The target is the PUA domain of a probable tRNA pseudouridine synthase B from Korarchaeum cryptofilum. The site pairs an exposed strand, whose backbone offers hydrogen bonds, with a partly hydrophobic helix beside it.

Target sequence: LPKIYVKDSAVASLTHGASLKVKGICSLSRGIKKGSIVALMTLKGELIAIGRALMDFDEMLSADSGVAASIERVIM

Starting minibinder, 83 residues: MSRAGREVARELARELPEGLMVPMSMLEVIQEIFEAIARLPSRRERRRAIRALARALTGPAAKSERRLRRALRRLLREVRRAA

This is the structural model for those sequences.
């Protein structure tokens, strides 16, 4: 699965099912397309949740705000 | 970000390998480069600059955030001088 590594500050909200905001991303995979299933990861490499990308890779790079992914299943 | 800058981002994405991970700590400087590239007068110059950006993101400098930021800042200056 394409991975998105998230800031520590975003982890708690994701575990409660909140969507991932662009500003919560630390690094992201080039392979992401809108609609892709993505793995949301802590910086330690732990799987937080399975999400669905709401933006393409280039959209995430050019956005300063917005919802990057919704949560489909919380793992952590 | 301008419409032209968003188009540069789309063009850059086409030059990047699918396995690449991009650190968002570089997002601000990357976006400045997108806007600077959009101001270049010719398509050839824009394409050259996009390829240079792709090389910086996929090259050895990208293994260190410090080195990558330095390479990106250098590229930004070069693109602005050409505009």

All structures and binding outcomes here are computational estimates, and none has been measured.

At the start, binder Leu20, Val22 and Met24 pair backbone to backbone with target Arg30, Leu28 and Cys26, respectively. Binder Ala13, Leu16 and Val22 gather around target Phe57, while Leu27 and Phe34, on the binder's second helix, cover target Leu61. Each variant is made from the best design so far, the incumbent.

## Variant 1: M21Q

Set against the starting design, the M21Q variant is predicted to be a stronger binder. On the binder's strand, Met21 lies across target Tyr5, Ser27, Leu28 and Ser29. Glutamine still rests on Tyr5 and Ser29 and now hydrogen-bonds to Ser27, so an amide probably suits this hydroxyl-rich patch better than a thioether. The binder's loop also adjusts, gaining backbone bonds to target Arg30 and losing its bond to Gly31. M21Q is carried forward.

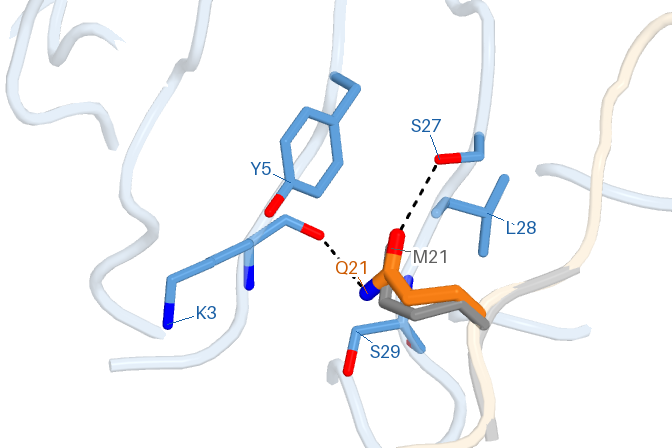
M21Q, with the old side chain gray, the new one orange, and target Lys3, Tyr5, Ser27, Leu28 and Ser29 blue. Here and below, any dashes link polar atoms that lie close in one sampled model; the description keeps to bonds found in a majority of the models.

## Variant 2: A9S

With A9S, binding would probably be severely compromised. Ala9, on the binder's first helix, only grazes target Asp58 and Ser62, yet the serine variant cannot be placed reliably on the target. Serine's lower helix propensity may matter, but the contacts offer no explanation.

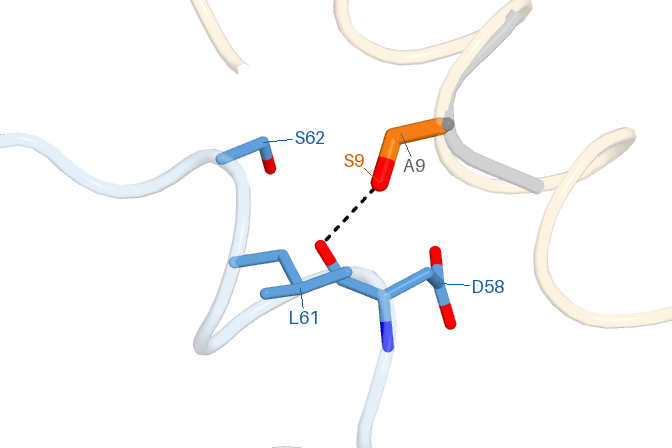
A9S beside target Asp58, Leu61 and Ser62.

## Variant 3: L20V and L27K

With L20V and L27K together, predicted recognition of the target is about equal to the incumbent's. Binder Lys27 keeps leucine's contact with target Leu61 and adds hydrogen bonds to the backbone of Met60 and Ala63. In the binder's loop, however, both Val20 and Gly19 lose their backbone pairing with target Arg30. The gains and losses may cancel, and the incumbent stays.

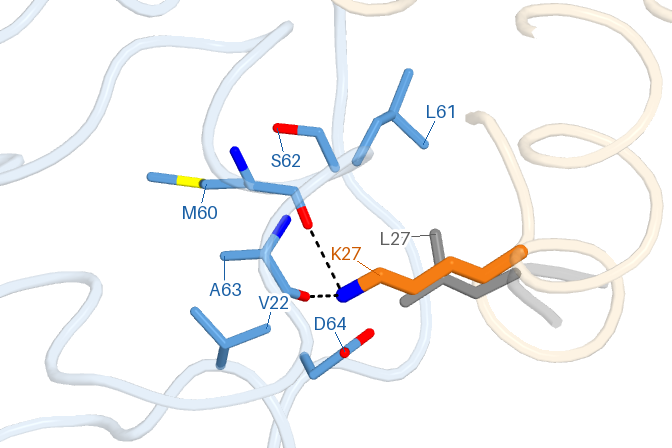
L27K near target Val22 and the stretch from Met60 to Asp64.

## Variant 4: A9L

The A9L variant is modelled as a far weaker binder than the incumbent. Leucine reaches target Asp58, but binder Arg10 stops packing against that residue and binder Met1 leaves target Ser62. The extra bulk may displace the first helix. Since serine also fares badly, alanine's combination of small size and helix preference seems to suit this spot.

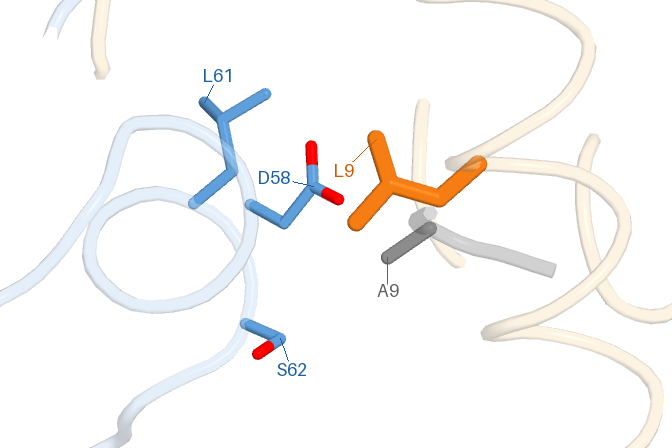
A9L with target Asp58, Leu61 and Ser62.

## Variant 5: G19W

The G19W swap is expected to improve binding. Gly19, in the binder's loop, pairs with the backbone of target Arg30, whereas tryptophan makes no lasting contact with the target. Binder Leu16 also loses its hydrogen bond to Arg30, so the contacts do not explain the gain. Replacing a flexible glycine may restrict the loop's conformations in a useful way. G19W joins M21Q in the incumbent.

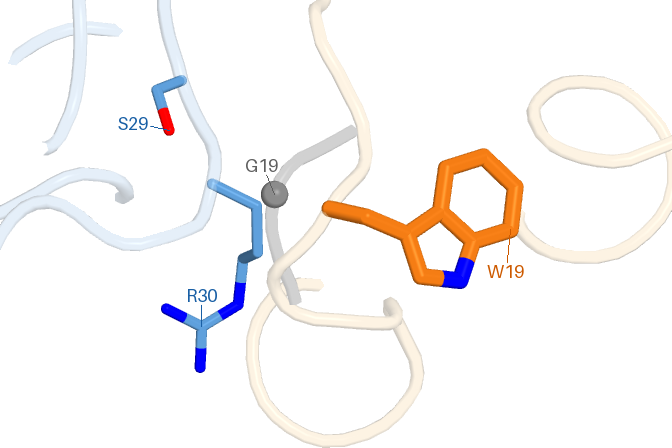
G19W with target Ser29 and Arg30.

## Variant 6: R14E and L20K

In the variant carrying R14E and L20K, computed recognition is far poorer than in the incumbent. Binder Lys20 retains the backbone bond to target Arg30, and position 14, on the first helix, only brushes that arginine before and after. A lysine so near Arg30 could be repelled, but the effects of the two swaps cannot be separated.

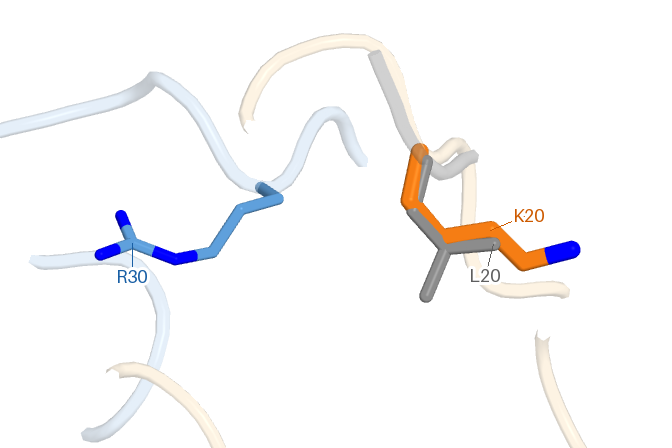
L20K beside target Arg30.

## Variant 7: L20F and Q21M

Combining L20F and Q21M gives a much weaker predicted binder than the incumbent. Binder Phe20 keeps the backbone pairing with target Arg30. Methionine at binder position 21 still covers the strand, but gives up the hydrogen bonds that glutamine makes in the incumbent to target Ser27 and the Lys3 backbone. That loss plausibly hurts, although the phenylalanine may be just as responsible.

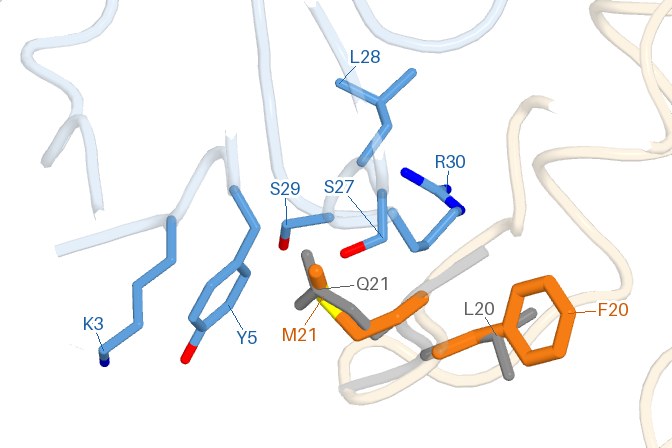
Q21M and L20F along target Lys3, Tyr5 and Ser27 through Arg30.

## Variant 8: R6S and P23Y

If R6S and P23Y were made, binding would be expected to suffer badly. Arg6, on the binder's first helix, has only a glancing contact with target Ser62, as does binder Pro23 with target Cys26. The variant has no dependable docked structure. Proline may shape the junction between the binder's strand and second helix, but either swap could be responsible.

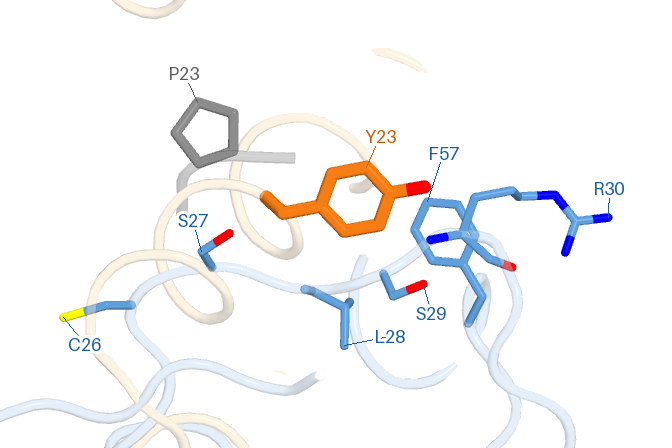
P23Y overlaid on the earlier design's pose, with target Cys26 through Arg30 and Phe57.

## Variant 9: P17Q

In the P17Q variant, predicted recognition falls far below the incumbent's. Pro17 sits in the binder's loop and hardly meets target Arg30, yet with glutamine no convincing complex emerges. The proline's value probably lies in stiffening the loop that leads into the strand.

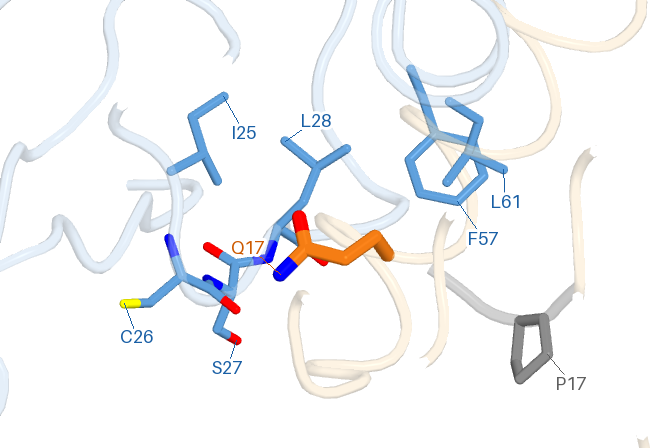
P17Q superposed on the earlier pose, with target Ile25 through Leu28, Phe57 and Leu61.

## Variant 10: L27F

Against the incumbent, the L27F variant is a weaker binder in the model. The ring keeps leucine's contact with target Leu61 and extends to Leu28, while binder Met24 loses its own contact with Leu28. The aromatic side chain may be competing for space that the methionine already fills well.

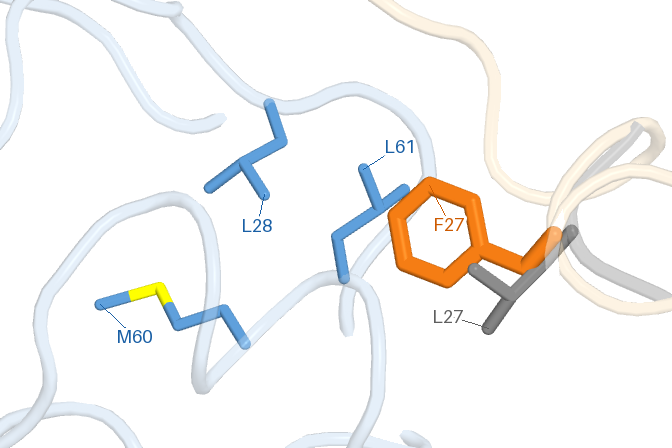
L27F among target Leu28, Met60 and Leu61.

## Variant 11: L16D

The L16D swap is predicted to compromise binding severely. From the binder's loop, Leu16 lies against target Arg30 and Phe57, and with aspartate the binder's placement becomes uncertain. An acid might seem a natural partner for arginine, but the likely need here is nonpolar cover for the phenyl ring.

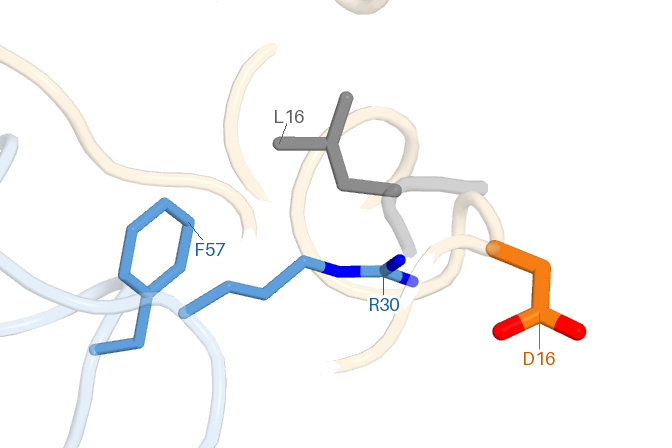
L16D next to target Arg30 and Phe57.

## Variant 12: L20F

With L20F alone, modelled recognition is far poorer than in the incumbent. The backbone bond to target Arg30 survives, and binder Val22 even gains contact with target Leu28 and Leu61, so the contacts leave the loss unexplained. It does show that L20F could account for the drop in variant 7 without help from Q21M.

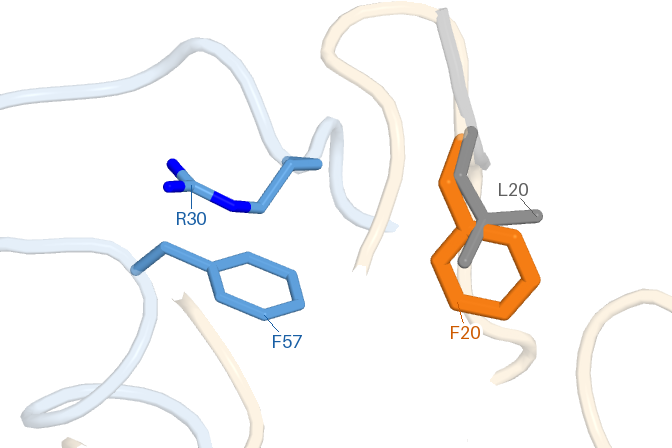
L20F with target Arg30 and Phe57.

## Variant 13: R6Q and L20Q

The variant with R6Q and L20Q is computed to bind far more weakly than the incumbent. Binder Gln6 skims target Ser62 much as arginine does, and binder Gln20 preserves the backbone pairing with target Arg30. No lost contact accounts for the result, and neither swap can be singled out.

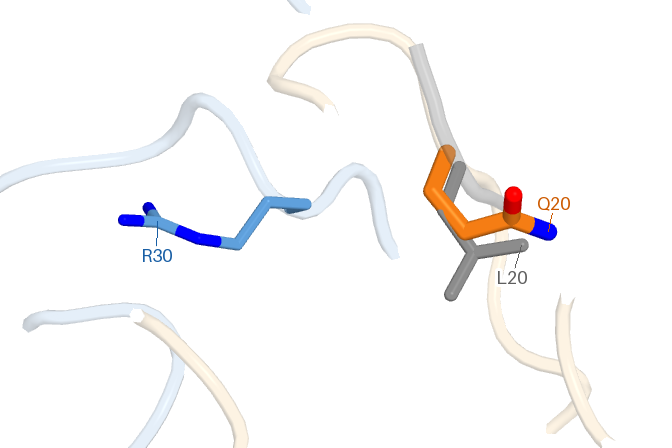
L20Q beside target Arg30.

## Variant 14: V22D

If V22D were made, predicted binding would be greatly impaired. Val22, on the binder's strand, pairs with the backbone of target Leu28 and sets its side chain against Phe57. The aspartate variant finds no well-defined position. Burying a charge against that ring is probably costly, and aspartate is also a poor strand former.

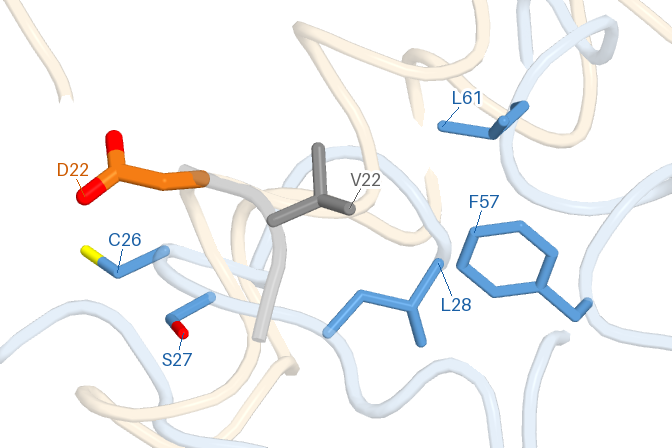
V22D laid onto the earlier pose, with target Cys26 through Leu28, Phe57 and Leu61.

## Variant 15: A13S and P23L

With A13S and P23L, expected recognition is much poorer than the incumbent's. Binder Ala13 touches target Phe57 and hydrogen-bonds through its backbone to Arg30, while binder Pro23 is peripheral. No reliable complex is obtained. A hydroxyl beside Phe57 could be unfavorable, as could losing the proline, which variant 8 also removes, but neither swap is tested alone.

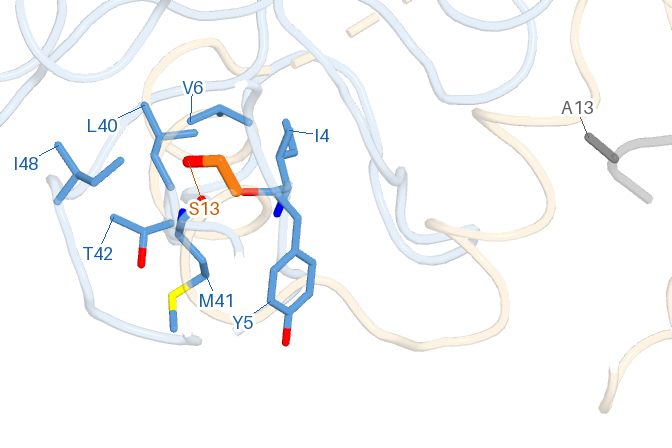
A13S overlaid on the earlier pose, with target Ile4 through Val6, Leu40 through Thr42 and Ile48.

## Variant 16: L16E

The L16E variant is a far weaker predicted binder than the incumbent. Glutamate reaches farther than aspartate, yet it too leaves the binding mode unresolved. Both acids point to the same inference: the leucine's hydrophobic contact with target Arg30 and Phe57 is worth more than a possible salt bridge.

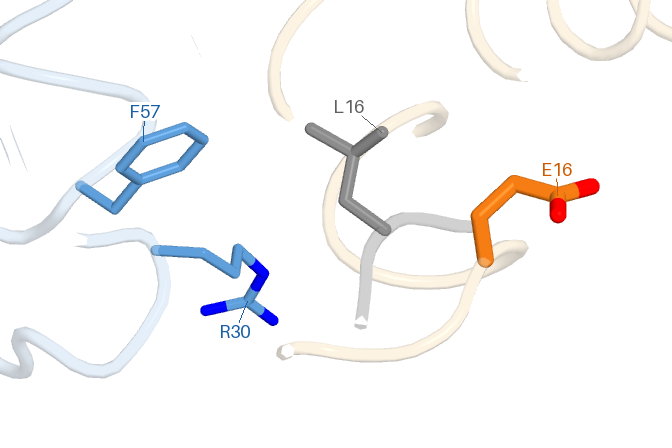
L16E superposed on the earlier pose, beside target Arg30 and Phe57.

## Variant 17: V22I

The V22I swap is expected to weaken binding. Isoleucine retains both the backbone bond to target Leu28 and the contact with Phe57, so no lost interaction explains the decline. The penalty is milder than with aspartate, suggesting that the chemistry fits but the space is too snug for an extra methylene.

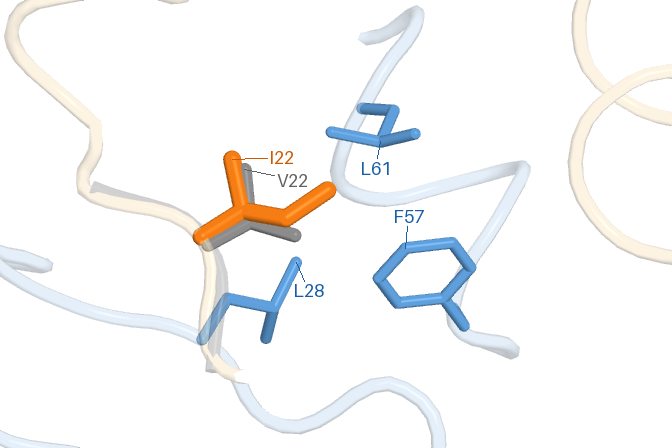
V22I among target Leu28, Phe57 and Leu61.

## Variant 18: L20I

In the L20I variant, computed recognition is far below the incumbent's. Binder Ile20 leans on target Arg30 but loses the backbone bond to it, while binder Leu16 trades its packing on Arg30 for a hydrogen bond. The loop seems sensitive to side-chain shape. The missing bond cannot be the general explanation, since Phe20 keeps it and also fares badly.

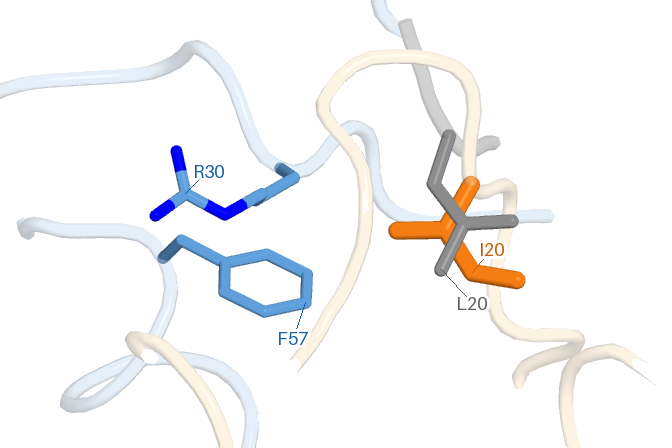
L20I with target Arg30 and Phe57.

## Variant 19: L20V and L27K with Trp19 present

The L20V and L27K variant, set against the incumbent that now carries Trp19, is predicted to be a far stronger binder. Binder Lys27 again lies on target Leu61 and hydrogen-bonds to the backbone of Met60 and Ala63. Lysine plausibly suits this helix end, offering an aliphatic stem to the leucine and an amine to exposed carbonyls.

Unlike in variant 3, binder Val20 keeps its backbone bond to target Arg30. Binder Ala13 also gains packing on Arg30, and binder Met24 and Ile30 close in on target Leu61. Trp19 is the only sequence difference between the two attempts, so it may help the loop accommodate valine. Both swaps are kept, with their separate contributions unknown.

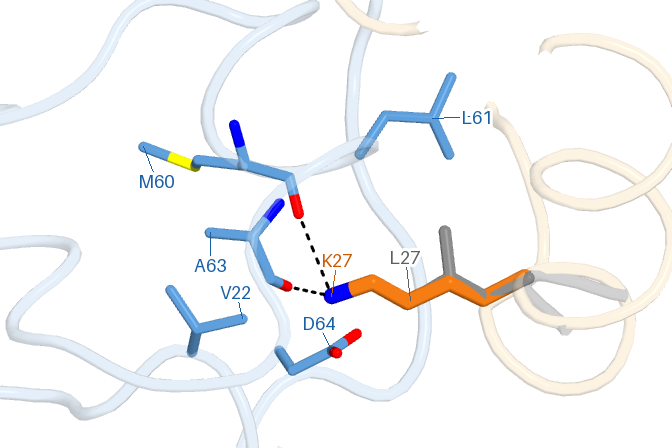
L27K with target Val22, Met60, Leu61, Ala63 and Asp64.

## The resulting design

The best design overall is variant 19, which carries G19W, L20V, M21Q and L27K and is predicted to bind far better than the start.

Final sequence: MSRAGREVARELARELPEWVQVPMSMKEVIQEIFEAIARLPSRRERRRAIRALARALTGPAAKSERRLRRALRRLLREVRRAA

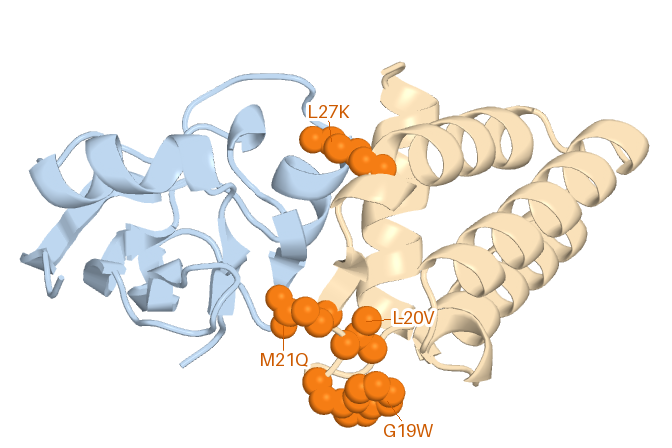
The whole final complex, with the target pale blue, the binder pale orange and the side chains changed from the start as orange spheres.

## What this target wants

The predictions favor a binder that pairs its backbone with target Cys26, Leu28 and Arg30 and covers Phe57 and Leu61 with closely fitting nonpolar groups. Around Phe57, that means binder Ala13, Leu16 and Val22. Around Leu61, it means binder Met24, Ile30, Phe34 and the stem of Lys27. Polar groups are favored where they have partners, with binder Gln21 meeting target Ser27, and binder Lys27 and Gln31 meeting the backbone at the end of the target helix.

The predictions also favor Ala9, Pro17 and Trp19 in the binder, although they scarcely contact the target. At binder position 20 they support leucine, or valine together with Lys27, a pair that pays off only with Trp19 present. They argue against acids at binder positions 16 and 22, extra bulk at 9 and 22, serine at 9, phenylalanine at 20 or 27, and isoleucine at 20.